Scientist: Here is the chemical problem. The target is an FMN-dependent NADH:quinone oxidoreductase from Actinomycetota, an enzyme that passes electrons from NADH to quinones. The patch of interest is mostly helix, with acidic E24 and E27 close to greasy L30, A31 and V32, and then a loop with P34 and G35. One binder surface has to suit both charge and grease. The binder is a nanobody, and I number both chains sequentially from their first residue.

Target sequence: MSYLLRVSVSLRGEKSWSLKLRDEFTEQFLAVHPGVEVRDRHTFPIPHLSLAEMVAGQTRVADQTPEQSAAFALGNELSEEVLNASAIVISTPMNNWGPPSSLKAWFDRIINSKTYYREIPALRGIPITFIVASGGIFSFGDTTKHDHLRPLLIECVTRLGADDYVFVNCDPTIPLDAKKLAPDAPESGYLRAQREIPPAAARIRK
Starting binder: QVQLQESGGGLVQPGGSLRLSCAASGTTLYNSSLGWYRQAPGKERELVASIFSSGSIIYAESVEGRFTISRDNVKNTLYLQMNSLKPEDTAMYYCRDVIRNSWGQGTQVTVSS

Structure prediction before any mutation:
Amino acid sequence: MSYLLRVSVSLRGEKSWSLKLRDEFTEQFLAVHPGVEVRDRHTFPIPHLSLAEMVAGQTRVADQTPEQSAAFALGNELSEEVLNASAIVISTPMNNWGPPSSLKAWFDRIINSKTYYREIPALRGIPITFIVASGGIFSFGDTTKHDHLRPLLIECVTRLGADDYVFVNCDPTIPLDAKKLAPDAPESGYLRAQREIPPAAARIRK
Amino acid sequence: QVQLQESGGGLVQPGGSLRLSCAASGTTLYNSSLGWYRQAPGKERELVASIFSSGSIIYAESVEGRFTISRDNVKNTLYLQMNSLKPEDTAMYYCRDVIRNSWGQGTQVTVSS
Repeated sequence: MSYLLRVSVSLRGEKSWSLKLRDEFTEQFLAVHPGVEVRDRHTFPIPHLSLAEMVAGQTRVADQTPEQSAAFALGNELSEEVLNASAIVISTPMNNWGPPSSLKAWFDRIINSKTYYREIPALRGIPITFIVASGGIFSFGDTTKHDHLRPLLIECVTRLGADDYVFVNCDPTIPLDAKKLAPDAPESGYLRAQREIPPAAARIRK
Repeated sequence: QVQLQESGGGLVQPGGSLRLSCAASGTTLYNSSLGWYRQAPGKERELVASIFSSGSIIYAESVEGRFTISRDNVKNTLYLQMNSLKPEDTAMYYCRDVIRNSWGQGTQVTVSS
């Protein structure tokens, strides 16, 4: 087992519920997999995908010009991080019913000719854990029809051949942020998410 | 610098009990993620039980129902209560701070008639 790749949206150091849950997931992962490296990838500040980067990413690595290879440098680095990971945890808030822009920019870089056109798909057999926090409820009930984040996350990773992914859902966070609900209260979205962590971590085998 | 010292190992008959202790210095154990691991001769070190910063606990399948992990925040000590011991439980037992990846030197548990 090489490393756990932790893909995280924000470096603000705010009271991020998804980052707190990521740290709890990491503790349980490292208890079962001692000596496995943890690698962090922060999506901020991955820039918007440029035309030059898009064209380079659509060109097979072996066929890239020197200029295209230089334009593909970030995409290659991010793709290698994903290709060599033994497990991936992606922790993200929801922004405007979808992904934060920096997470989308990360996906724009890792979905390319190097990762997409493969005999053995890039994410086949790689366990992926999504830790998603949202102010409102989107993971259950009538409001799931307004969730455009989880379907996008699923599409992105399944296009790269992922066959082992789960969600840890932390919603709603507004009552927690407003201090109207303790994180350990029975109806807490955070407590519910904490209960999802043990099975998410335990499913990851050697 | 975190230092961990295990104690309480020994020789015990099948069906017997032992309580292992792990004393820590250079850190406090409350809110830490801690684990007990074991290594039998010729085998890889394996997880026995962990208690996490959240208070969540996990056990290896082979010991669930027989072993109990706990900590005493006043004494700054991690415990492993081992009941209904089997010859297969014979191993060197290690205490670990999961995040710092700090290991104790181990205490031998031998289950033999």

Colleague: Keep one caution in mind throughout: the structures and the effects on binding are all computed from models, and no experiment has tested them.

Scientist: Take I58->L, in CDR2. The starting sequence settles into no reliable pose, so I can't say what I58 touches. Does the edit make this binder a better binder?

Colleague: Yes, it is predicted to, so L58 joins the parent sequence. L58 makes slight contact with the target's V32. Leucine and isoleucine are equally greasy, so the gain probably comes from side-chain shape, though without a starting pose that is a loose inference.

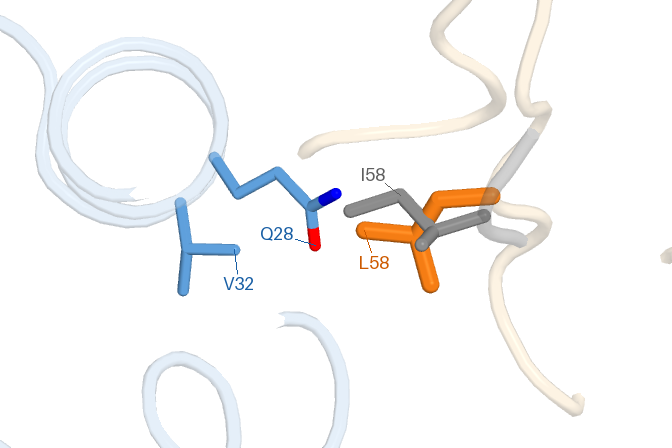
I58->L on the binder, with the old side chain in gray, the new one in orange, and target residues Q28 and V32 in blue. In every panel, a dashed line is a polar contact in that particular model; the text counts only contacts that most of the models share.

Scientist: Next is I57->L + V98->I. I57, in CDR2, has no steady contact with the target, while V98, in CDR3, packs against L30 and A31. Is the pair likely to make the binder stickier toward the target?

Colleague: Yes, likely stickier by prediction, and both edits are carried forward. I98 still packs on L30 and A31, and the binder's L47 now rests on A31 as well. Isoleucine is slightly larger than valine, which may fill this greasy spot better. The edits came together, though, so the credit can't be divided.

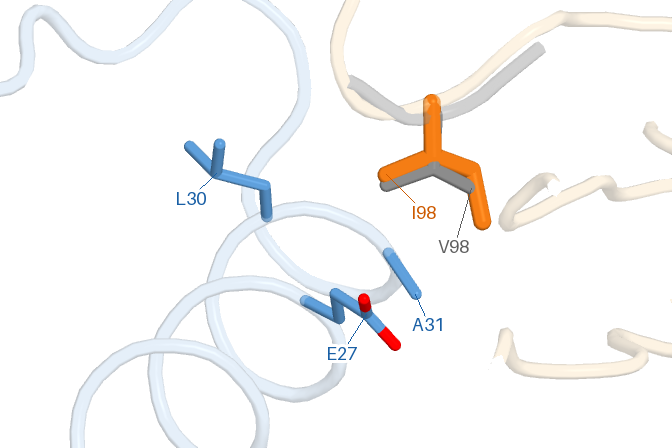
V98->I on the binder, beside target residues E27, L30 and A31.

Scientist: Now S33->R, in CDR1. S33 packs against E27 of the target. Imagine a version that differs from the parent sequence only by this edit. How would its affinity compare?

Colleague: Much lower, according to the predictions, so S33 stays. The model no longer finds a dependable pose, and R33 has no contacts to report. An arginine might have been hoped to pair with acidic E27, but its bulk is the likelier issue where a small serine sat.

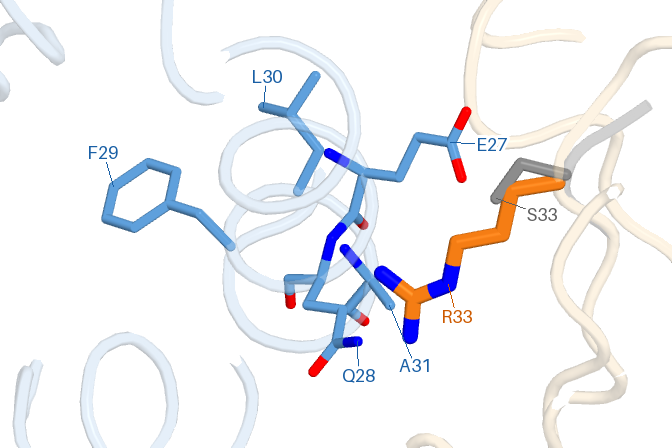
S33->R on the binder, laid onto the parent sequence's pose, near target residues E27, Q28, F29, L30 and A31.

Scientist: Then S50->G + F52->W, both in CDR2. S50 grazes A31, and F52 lies against E27, Q28 and A31. Is this design expected to increase the affinity of the binder for the target?

Colleague: No; a large decrease is predicted, and the parent sequence is unchanged. The reliable pose is lost. Tryptophan is aromatic like phenylalanine but bigger, so it may not fit the same space. Glycine could also have done harm by loosening the loop, and this design can't separate the two.

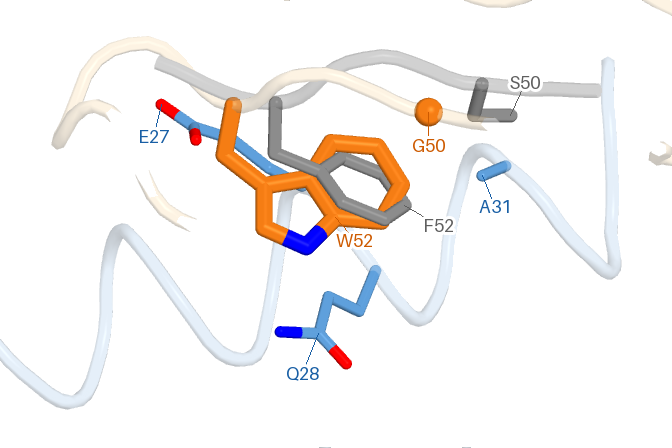
S50->G + F52->W on the binder, near target residues E27, Q28 and A31.

Scientist: What about F52->I + S54->Y? F52 has the contacts I just listed, and S54, also in CDR2, lightly touches E24 and Q194. Evaluate the effect on affinity for the target.

Colleague: Affinity is predicted to fall sharply, so neither edit is kept. Again the model can't place the binder with any assurance. Isoleucine is greasy but lacks the flat aromatic ring, and tyrosine is far bulkier than serine. Either change could be responsible.

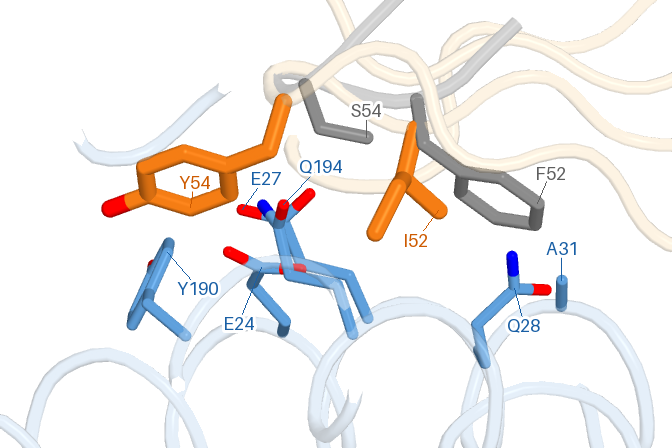
F52->I + S54->Y on the binder, near target residues E24, E27, Q28, A31, Y190 and Q194.

Scientist: Moving to CDR3, R96->V. The R96 side chain hydrogen-bonds to the backbone of L30 and packs on P34. Should I expect the edit to leave binding to the target intact, or change it?

Colleague: Change it, for the worse, by a clear margin in the predictions. R96 stays. V96 has no steady contact with the target, although the binder's N101 now packs on G35. Valine is short and can't hydrogen-bond through its side chain, so the loss of that bond is a plausible cause.

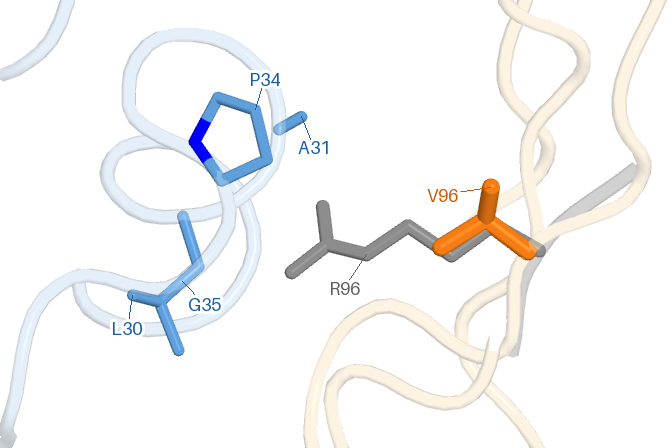
R96->V on the binder, near target residues L30, A31, P34 and G35.

Scientist: A lysine would keep the positive charge. Does R96->K + I98->L make this a better binder? R96 has the contacts just described, and I98 packs on L30 and A31.

Colleague: No, a far worse one, as modeled, and the parent sequence stands. No trustworthy pose remains. Lysine keeps the charge but not arginine's broad, flat end group, which may matter here. I98 changed too, so the drop can't be pinned on either edit.

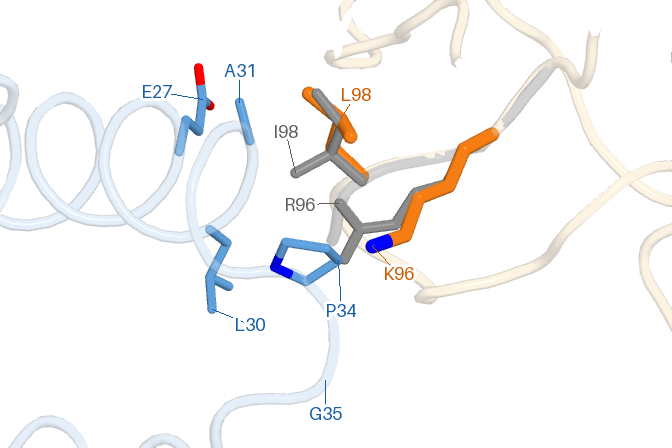
R96->K + I98->L on the binder, laid onto the parent sequence's pose, near target residues E27, L30, A31, P34 and G35.

Scientist: And R96->G alone, which takes away the whole side chain that reaches L30 and P34? Is it likely to make the binder stickier?

Colleague: No, likely much less sticky by prediction, so R96 remains. The pose becomes unreliable. Glycine has no side chain to replace arginine's bond or its packing, and it may also make the loop more flexible.

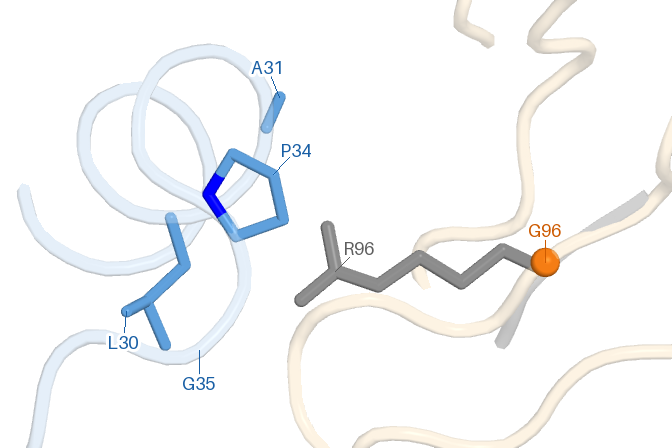
R96->G on the binder, laid onto the parent sequence's pose, near target residues L30, A31, P34 and G35.

Scientist: Back to CDR1 with S33->Y + S56->P. S33 packs on E27, and S56, in CDR2, just reaches Q28. Imagine a binder that differs from the parent sequence only by these two edits. How does its affinity compare?

Colleague: Far lower, by prediction, and both serines stay. The model gives no dependable pose. Tyrosine is much larger than serine, which may be too much at position 33. Proline stiffens a backbone, so S56->P could equally be at fault.

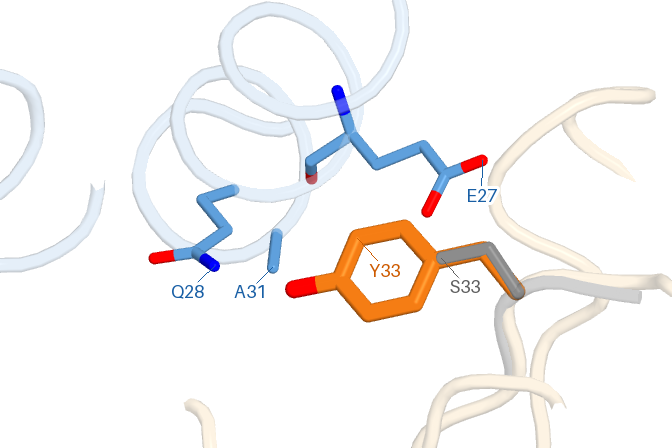
S33->Y on the binder, laid onto the parent sequence's pose, near target residues E27, Q28 and A31.

Scientist: Consider S32->K + S54->N. S32, in CDR1, has no steady contact with the target, and S54 lightly touches E24 and Q194. Is an increase in affinity expected?

Colleague: Yes, an increase is predicted, and both edits enter the parent sequence. N54 now hydrogen-bonds to E24, while K32 still has no steady contact. A polar asparagine suits an acidic partner, so that bond may explain the gain, but K32's share is unknown.

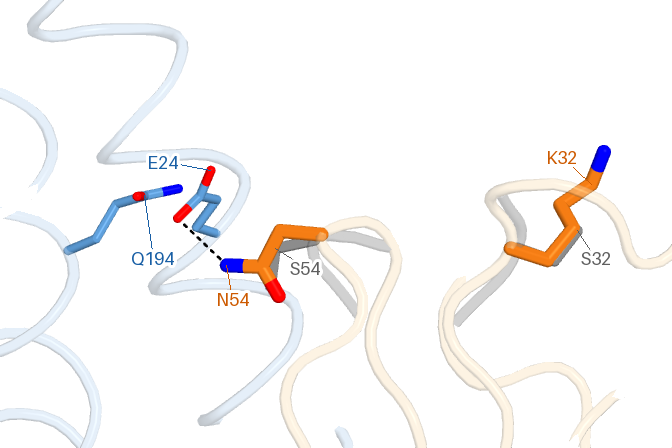
S32->K + S54->N on the binder, near target residues E24 and Q194.

Scientist: Now L58->K, at a position edited earlier. L58 makes light contact with Q28 and V32. What is the effect on affinity for the target?

Colleague: Affinity is predicted to drop a great deal, so L58 stays. The confident placement disappears. Lysine puts a charge where a greasy side chain sat near V32, and burying a charge there is probably costly.

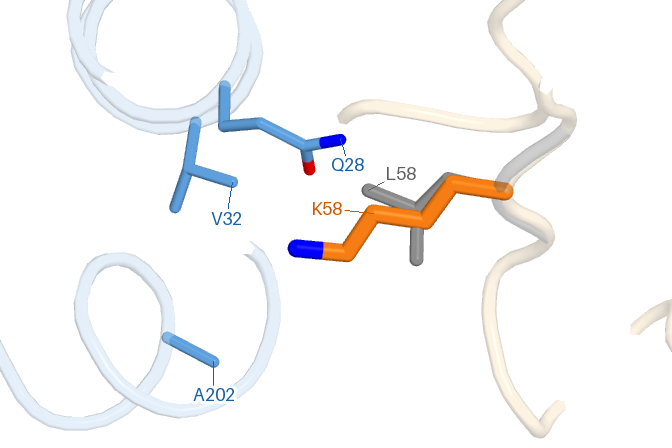
L58->K on the binder, laid onto the parent sequence's pose, near target residues Q28, V32 and A202.

Scientist: Position 33 again, this time S33->A, with S33 still packed on E27. Should I expect binding to stay intact, or change?

Colleague: Change, for the better, in the predictions, and A33 is carried forward. A33 packs on E27 just as the serine did, so the contacts alone don't explain the gain. Perhaps a small side chain is enough here, and the serine's hydroxyl, which had no hydrogen bond to the target, was no help.

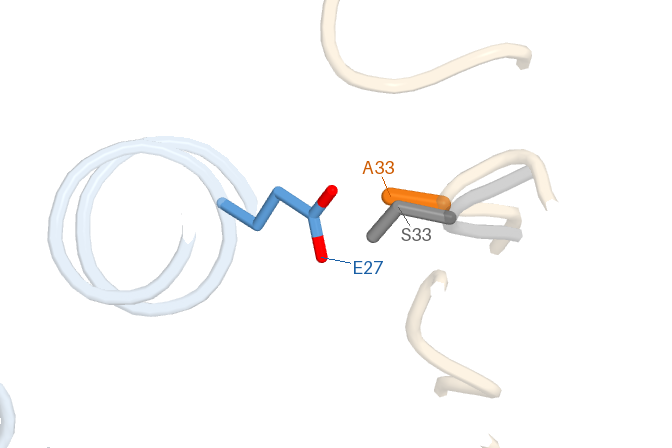
S33->A on the binder, beside target residue E27.

Scientist: Does N54->L make this binder a better binder? N54 hydrogen-bonds to E24.

Colleague: No, a far worse one, by prediction, and N54 stays. L54 still packs on E24, but a greasy side chain can't hydrogen-bond to it. Losing that polar match is the likely reason.

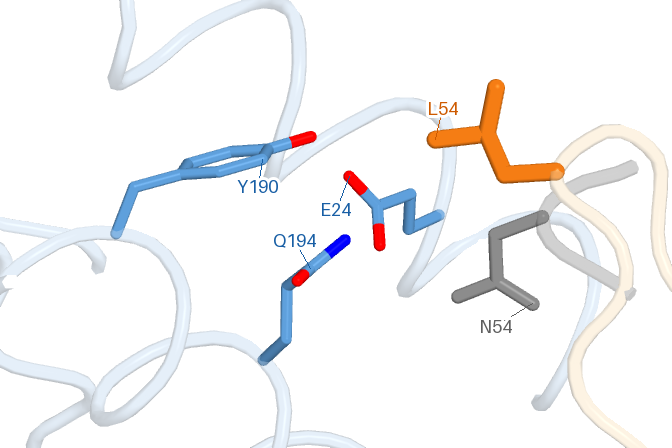
N54->L on the binder, near target residues E24, Y190 and Q194.

Scientist: Its neighbor next, S53->G. S53 hydrogen-bonds to E27 twice over, through its backbone and through its side chain. Is the edit likely to make the binder stickier?

Colleague: No, likely less sticky, a clear predicted loss, so S53 stays. G53 keeps the backbone bond to E27, but it has no side chain to make the other. That missing bond fits the decline, and glycine's extra flexibility might add to it.

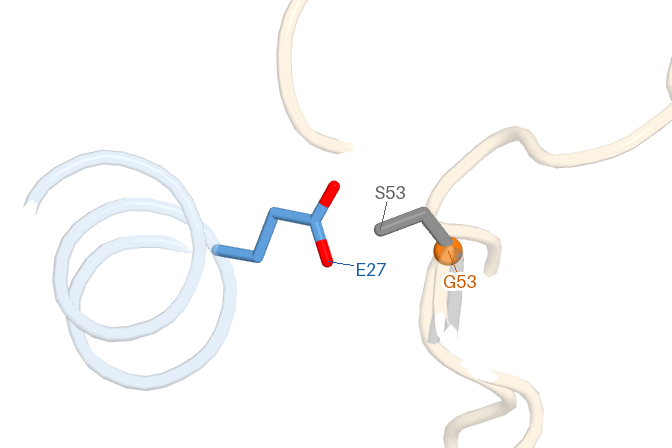
S53->G on the binder, beside target residue E27.

Scientist: And F52->H, with F52 lying against E27, Q28 and A31. Imagine only that edit. How does the affinity compare?

Colleague: Much lower, as predicted, and F52 stays. H52 still packs on E27 and Q28 but no longer on A31. Histidine is aromatic but smaller and more polar, so it probably suits the greasy A31 less well.

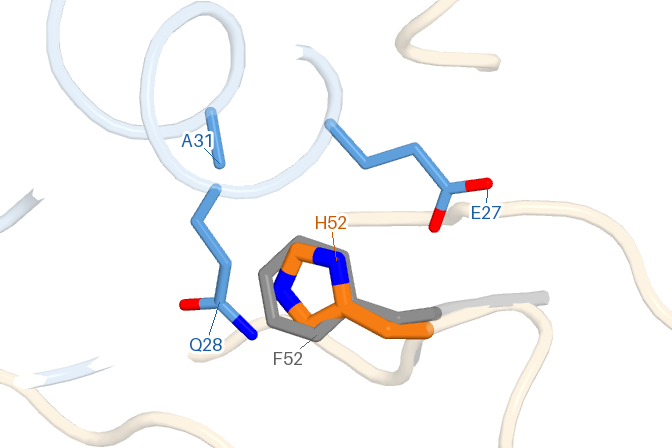
F52->H on the binder, near target residues E27, Q28 and A31.

Scientist: So which sequence comes out on top?

Colleague: The one carrying I57->L, I58->L, V98->I, S32->K, S54->N and S33->A. It is predicted to bind far better than the starting sequence, and its modeled pose is a confident one.

Best binder: QVQLQESGGGLVQPGGSLRLSCAASGTTLYNKALGWYRQAPGKERELVASIFSNGSLLYAESVEGRFTISRDNVKNTLYLQMNSLKPEDTAMYYCRDIIRNSWGQGTQVTVSS

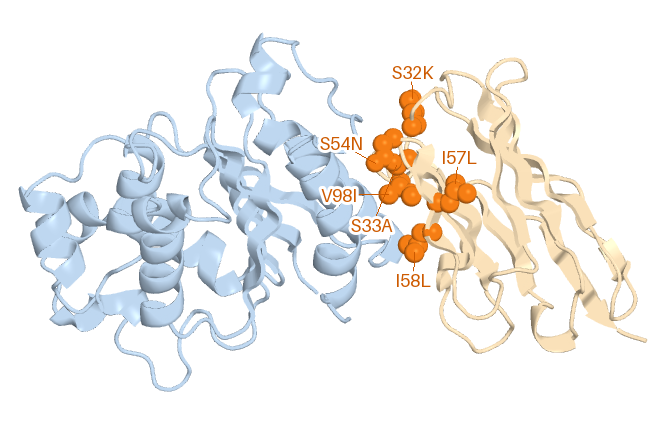
The whole complex, with the target in pale blue, the binder in pale orange, and the side chains that differ from the start as orange spheres.

Scientist: What does this target want from a binder, then?

Colleague: The predictions favor matching each part of the patch in kind. Over E27, keep position 33 small: alanine did best, while arginine failed alone and tyrosine failed alongside S56->P. Keep S53, whose side chain adds a bond to E27. At 54, facing E24, favor a small polar residue such as asparagine over greasy leucine.

Keep phenylalanine at 52. Histidine alone did badly, and tryptophan and isoleucine did badly in paired edits. At 58, favor leucine and avoid lysine's charge. At 98, isoleucine packs well on L30 and A31, though it was only ever changed alongside another residue.

Keep arginine at 96 for the L30 backbone and P34. Valine and glycine each lost ground alone, and lysine did so only together with I98->L.

The model also shows framework contacts that no edit tested: Y37 with A31 and P34, E44 in a salt bridge with the target's K206, L47 on A31, and W103 on P34. I would leave those alone until there is a reason to change them.